Mutations in a minibinder designed against a NIPSNAP domain-containing protein

The target was a NIPSNAP domain-containing protein from Actinomycetes.

Target sequence: MALNPARTRYVYVVRSVFTSPEHEAAWNDWYDNVHLPDLLSVPGFVSAVRYRQLGTEGHYLAIYEIENPQVFSQPRYAEITGWAEWEPMIAEWSRSIHMIDGELPVINYVTS

Starting binder sequence: SLESLSFEGRLRFLSEAYKRALGEVLEEAGGDDDRMIRGIIVVFRFFAEQRALIIRAHEEEQQ

Structure prediction before any mutation:
């Protein structure tokens, strides 16, 4: 786990809808054990966490810390990006990048 | 307690707490993207600070 608060300036979010229940377990296994490690091997990908949306079949969210958008221009990213053999089973997906701009709220964590 | 864990144990504990905190942000946001992103950023900052503190304490122990 890389620790550099001054270098983590962007949130990268991927939303996806998977449409094949019989292949969903294999897809999640590939995502968690192949795809995420591959993405984290790209310089500037800092962390990755995936969630399944409760109450909605096949909806998933991936949240990444990245140093800057130039991470997507690297040859390594081009090698591992995409949905591989599962591409036909992705009904829709989107990605968004959000810049951390200015001062952010500090968590006022009260421990008692 | 966290203080009794090894360096590696503290990092693992923090990683699991981080995942839970992000999950709570997603639940609270209720599908509102602005609330979600704002919450994610706060969690990123808090846990980056905690990671830095754990690493700094470990480095001081090695001296």
């Amino acid at each position: 786990m890389a620790l550099n608060p001054a270098r983590t300036r962007y949130v990268y979010v991927v939303r996806s809808v998977f449409t094949s229940p019989e292949h969903e377990a294999a897809w999640n296994d590939w995502y968690d054990n192949v795809h995420l490690p591959d993405l984290l091997s790209v310089p500037g990908f800092v962390s990755a966490v995936r969630y399944r949306q409760l109450g909605t079949e096949g909806h998933y969210l991936a949240i990444y810390e990245i140093e800057n958008p130039q991470v997507f221009s690297q040859p390594r990213y081009a090698e591992i990006t995409g949905w591989a053999e599962w591409e036909p089973m992705i009904a829709e997906w989107s990605r968004s990048i959000h810049m951390i701009d200015g001062e952010l709220p500090v968590i006022n964590y009260v421990t008692s | 307690s966290l203080e009794s864990l090894s360096f590696e144990g503290r990092l693992r504990f923090l990683s699991e707490a981080y995942k839970r905190a992000l999950g709570e942000v997603l639940e609270e946001a209720g599908g509102d993207d602005d609330r979600m992103i704002r919450g994610i950023i706060v969690v990123f900052r808090f846990f980056a600070e905690q990671r830095a503190l754990i690493i700094r304490a470990h480095e001081e122990e090695q001296q």

All structures and outcomes below reflect how a computational model saw the interface, and none was measured in the laboratory.

Design 1 introduced p.Leu26Gln/p.Phe46Leu, in the binder's first and second helices, respectively. The reference, meaning the best design so far, was the starting binder, whose placement on the target was too uncertain to assign contacts. The variant was a poorer predicted binder. It could not be placed reliably either, leaving the decline unexplained.

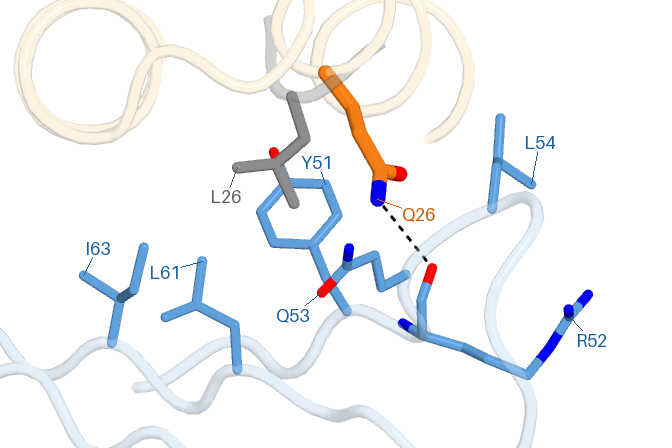
The p.Leu26Gln site near target Tyr51, Leu61 and Ile63, with the old side chain in gray, the new one in orange and target residues in blue. Throughout, dashed lines are the polar contacts of just the one model drawn; some don't hold up in repeat predictions, and the text doesn't count them.

Design 2 carried p.Tyr18Asn/p.Arg51Tyr, again one mutation per helix, at residues with no dependable contacts in the starting model. This pair gave a poorer predicted binder. Its position on the target remained uncertain, and the effects of the two mutations could not be separated.

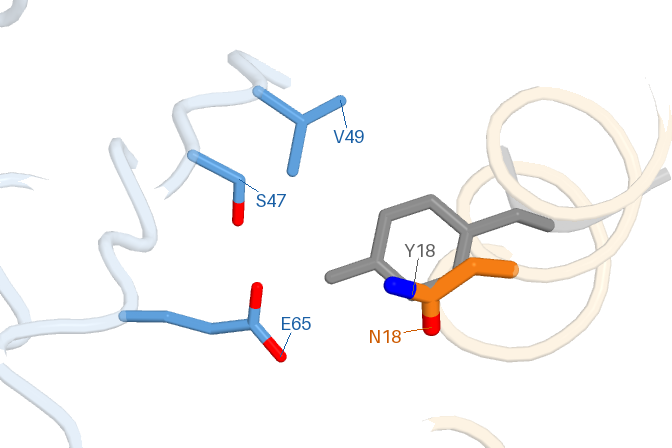
The p.Tyr18Asn site with target Ser47, Val49 and Glu65.

In design 3, p.Phe44Ala removed an aromatic ring from the second helix, where no partner could yet be assigned. The result was a far better predicted binder and became the reference. The binder now had a defined position, with Ala44 just grazing target Val11, Glu65 and Ile100. Phenylalanine had probably been too bulky to let the helix settle against the target's strands.

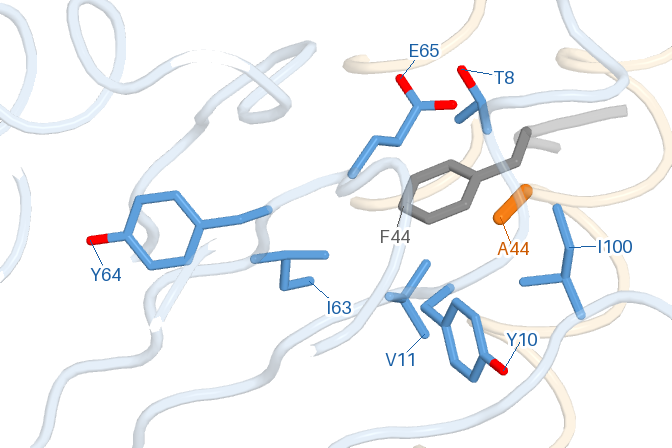
The p.Phe44Ala site with target Val11, Glu65 and Ile100.

Design 4 made the mutation p.Ile41Leu in the second helix, where the isoleucine lay against target His98, Ile100, Leu104 and Pro105. It was a poorer predicted binder than the reference. Leu41 kept His98 and Ile100 and reached Val11, but lost Leu104 and Pro105, while binder Asp34 and Arg38 also lost contacts with that end of the target. The two side chains are equally large, so the branching of isoleucine may have suited the site better.

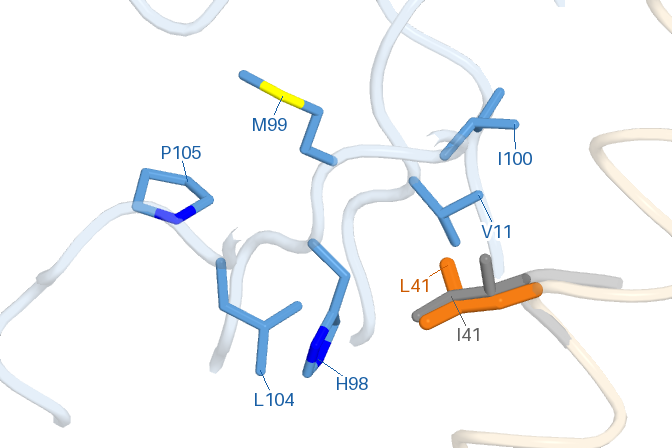
The p.Ile41Leu site with target Val11, His98, Ile100, Leu104 and Pro105.

Design 5 used p.Asp33Glu to lengthen a second-helix residue that formed a salt bridge with target Arg15. It proved a comparable predicted binder and was not adopted. Glu33 kept the bridge, although binder Asp34 no longer touched target Ile107. Either acidic side chain could apparently reach the flexible arginine.

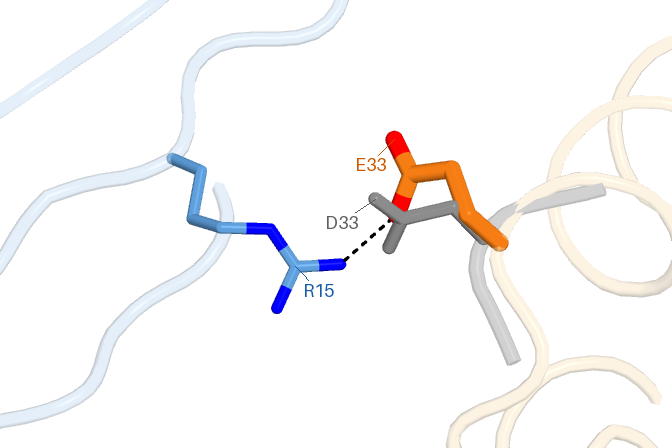
The p.Asp33Glu site with target Arg15.

Design 6 combined p.Ala44Val/p.Ile54Ala in the second helix. Ala44 had only brushed target Val11, Glu65 and Ile100, and Ile54 had no lasting partner. A better predicted binder resulted, and both mutations were carried into the new reference. Val44 sat snugly against the same three residues, whereas Ala54 stayed clear of the target. Valine plausibly filled space left by alanine without the crowding of phenylalanine, but neither mutation was tested alone. The gain came despite the loss of the Asp34 contact with target Ile107 and of hydrogen bonds from binder Arg38 and Arg45 to the backbone of target Pro105 and Gly102, respectively.

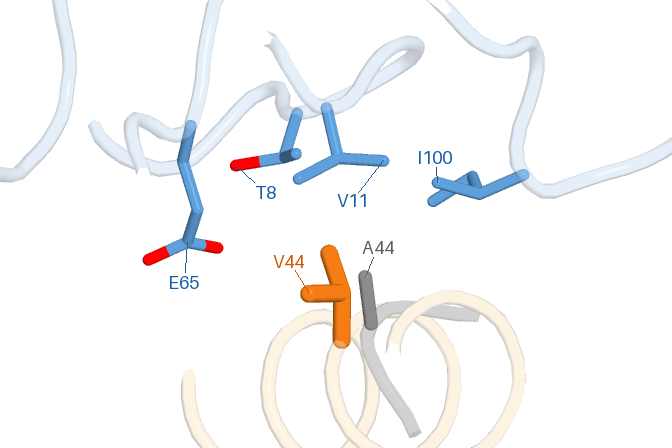
The p.Ala44Val site with target Thr8, Val11, Glu65 and Ile100.

In design 7, p.Arg45Ala shortened a second-helix residue that rested on target Ile100, hydrogen-bonded to its backbone and formed a salt bridge with Asp101. This made a poorer predicted binder. The binder shifted, so that Ala45 met target Leu104 and Val42 met Ile107, while Ile41 lost hold of Ile100. A long side chain at position 45 may have helped hold the helix against this target loop.

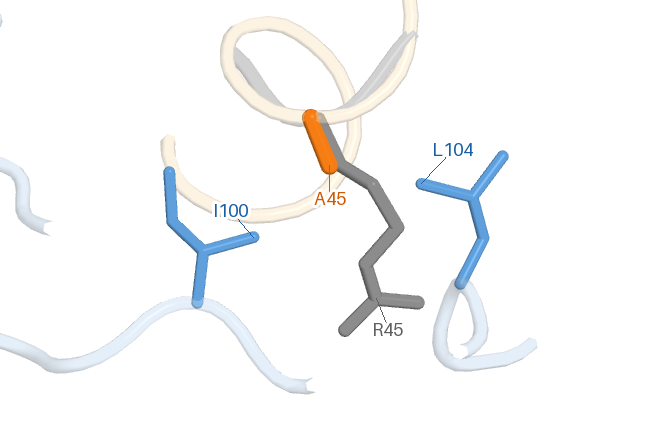
The p.Arg45Ala site with target Ile100 and Leu104, the earlier binder superposed on the new pose.

Design 8 introduced p.Leu53Gln at a second-helix position with no persistent target contact. As a predicted binder it was about level with the reference, which was retained. Gln53 also stayed off the interface, consistent with a site that accepted a polar side chain.

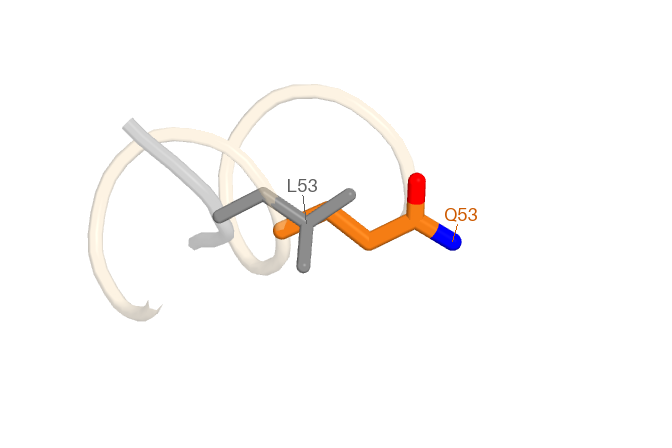
The p.Leu53Gln site, with no target residue near enough to show.

Design 9 made the opposite exchange nearby, p.Gln50Leu, at another residue without a regular partner. It was neither a better nor a poorer predicted binder to any clear degree. Leu50 found nothing to engage, so its added hydrophobic surface presumably went unused.

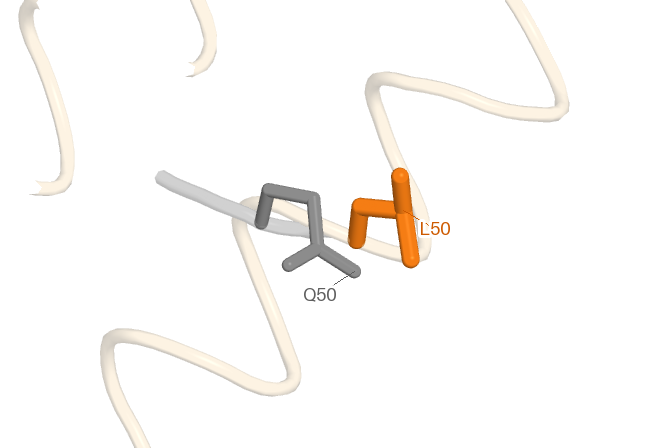
The p.Gln50Leu site, with no target residue within drawing range.

In design 10, p.Arg10Gln removed a positive charge from the first helix, where the arginine made no stable contact with the target. The variant was a similar predicted binder. Gln10 made none either, suggesting that this charge mattered little to the interface.

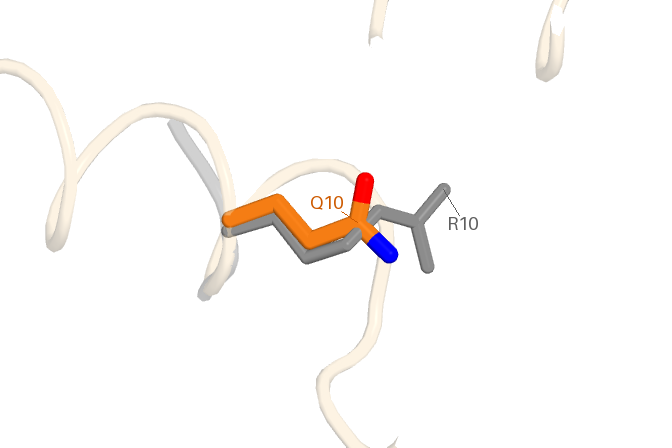
The p.Arg10Gln site, with no target residue close by.

Design 11 paired p.Leu2Phe/p.Phe46Leu, in the binder's N-terminal loop and second helix. Neither original residue consistently touched the target. The pair yielded an essentially equivalent predicted binder and was not kept. Both replacements remained out of contact. This tolerance hinted that p.Leu26Gln had caused the decline in design 1, although the backgrounds differed.

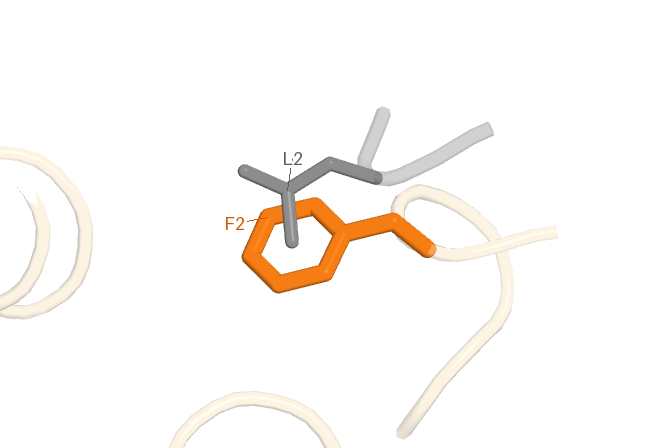
The p.Leu2Phe site, with no target residue near enough to draw.

Design 12, p.Tyr18Asp/p.Arg51Leu, altered two binder residues that met target Glu65: Tyr18 by packing and Arg51 through a salt bridge. It was a far poorer predicted binder, and the model could no longer place it with confidence. Exchanging a ring for a negative charge near Glu65 while removing that residue's positive partner was probably unfavorable, though each mutation's share was unknown.

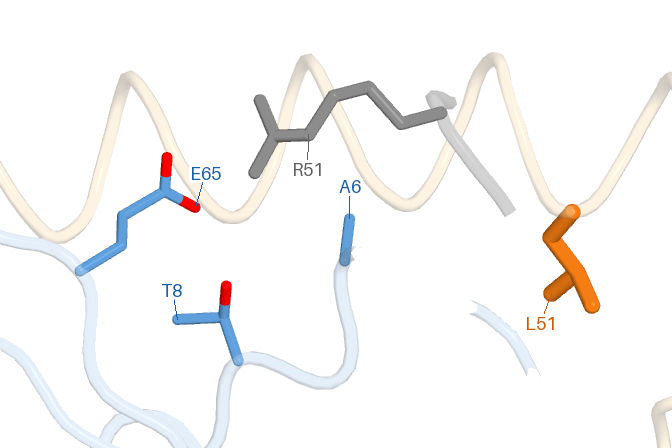
The p.Arg51Leu site with target Ala6, Thr8 and Glu65, the variant superposed on the earlier design's pose.

Design 13 carried p.Leu22Lys/p.Ile37Thr. In the first helix, Leu22 lay on target Tyr51 and Ile63; in the second, Ile37 lay on Val13 and His98. A far poorer predicted binder emerged, with no reliable position on the target. Bringing charged and polar groups to largely hydrophobic strand surfaces was the likely cause, but neither mutation was isolated.

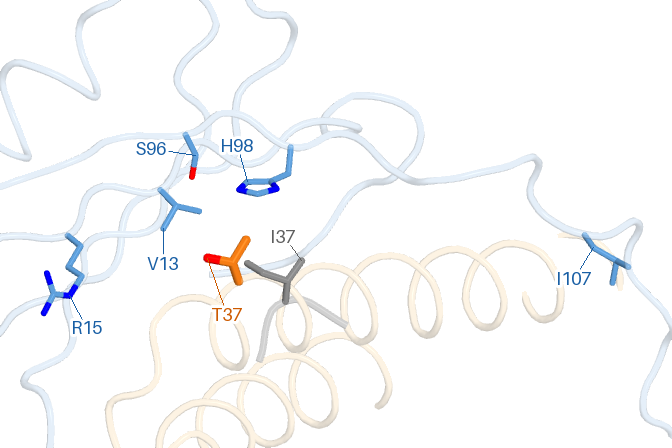
The p.Ile37Thr site with target Val13, Arg15, Ser96 and His98.

In design 14, p.Tyr18Ile replaced the first-helix ring that rested against target Glu65. This mutation alone produced a far poorer predicted binder. Ile18 scarcely reached Glu65, suggesting that hydrophobicity could not substitute for the length and flat face of tyrosine. Loss of the ring may likewise have contributed in designs 2 and 12.

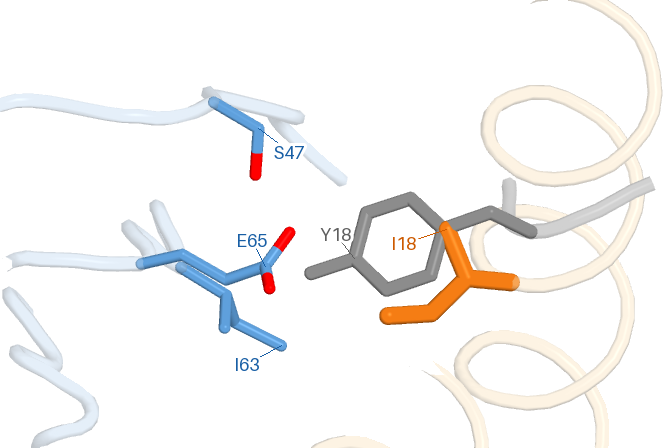
The p.Tyr18Ile site with target Ser47, Ile63 and Glu65.

Design 15 introduced p.Met36Trp in the second helix, where the methionine contacted target Leu61. Relative to the reference, it was a far poorer predicted binder. Yet Trp36 touched Val13 and Arg15 as well as Leu61, and binder Arg45 regained its hydrogen bond to the backbone of target Gly102. These contacts did not explain the decline; the rigid indole may have crowded a site suited to flexible methionine.

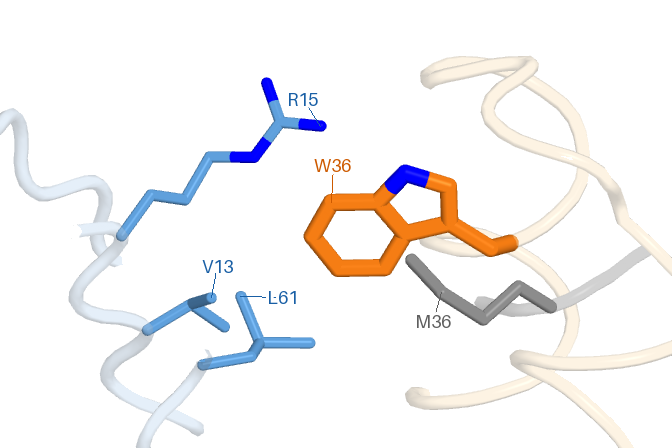
The p.Met36Trp site with target Val13, Arg15 and Leu61.

Design 16 tested p.Arg45Lys at the arginine that engaged the side chain and backbone of target Ile100 and paired with Asp101. It was much the same as a predicted binder and did not replace the reference. Lys45 still lay against Ile100 but made neither the hydrogen bond nor the salt bridge. Taken with the alanine result, this suggested that a long side chain covering Ile100 mattered more than either polar interaction.

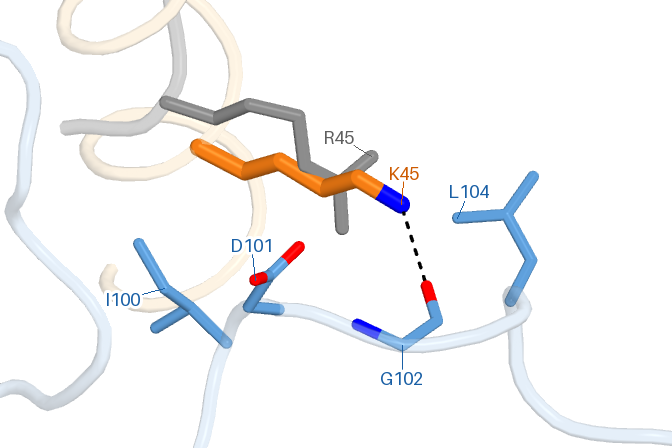
The p.Arg45Lys site with target Ile100, Asp101, Gly102 and Leu104.

Design 6 was the best overall, differing from the start by p.Phe44Val/p.Ile54Ala. It was a far better predicted binder than the starting sequence and had a confidently modelled interface.

Final binder sequence: SLESLSFEGRLRFLSEAYKRALGEVLEEAGGDDDRMIRGIIVVVRFFAEQRALAIRAHEEEQQ

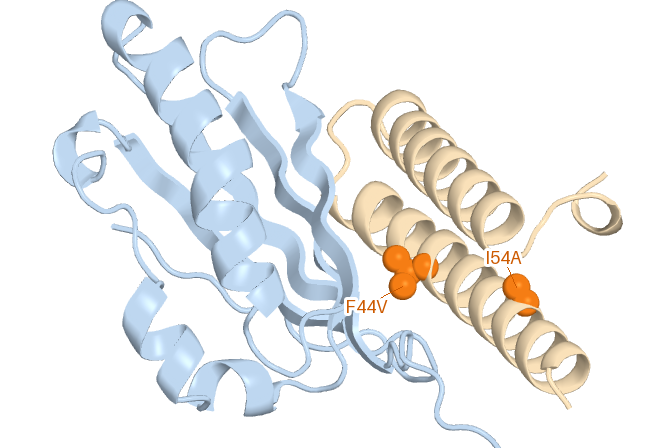
The final complex, with the target in pale blue, the binder in pale orange and the side chains changed from the start as orange spheres.

Overall, the predictions favored a closely fitted hydrophobic face against the target's strands. Binder position 44, facing target Val11, Glu65 and Ile100, called for a small residue: valine featured in the best design, and phenylalanine was strongly disfavored. Isoleucine was preferred to leucine at 41, against His98 and Ile100, and methionine to tryptophan at 36, against Leu61. Binder Leu22, Leu26, Ile37 and Ile40 covered target Val11, Val13, Tyr51, Leu61, Ile63 and His98, and binder Lys19 and Ile55 added contacts at Val49 and Pro5, though none of these was tested singly.

Around this face, the predictions favored tyrosine at binder position 18 beside target Glu65, and arginine or lysine at 45 over Ile100. Either acidic residue served at 33 opposite Arg15, and Arg51 supplied a salt bridge to Glu65 whose separate value was unresolved. Mutations at 2, 10, 46, 50 and 53, away from the interface, offered no predicted gain. The changes to avoid were bulky rings at 36 or 44, shorter replacements for Tyr18, alanine at 45 and, less certainly, polar residues in the hydrophobic face.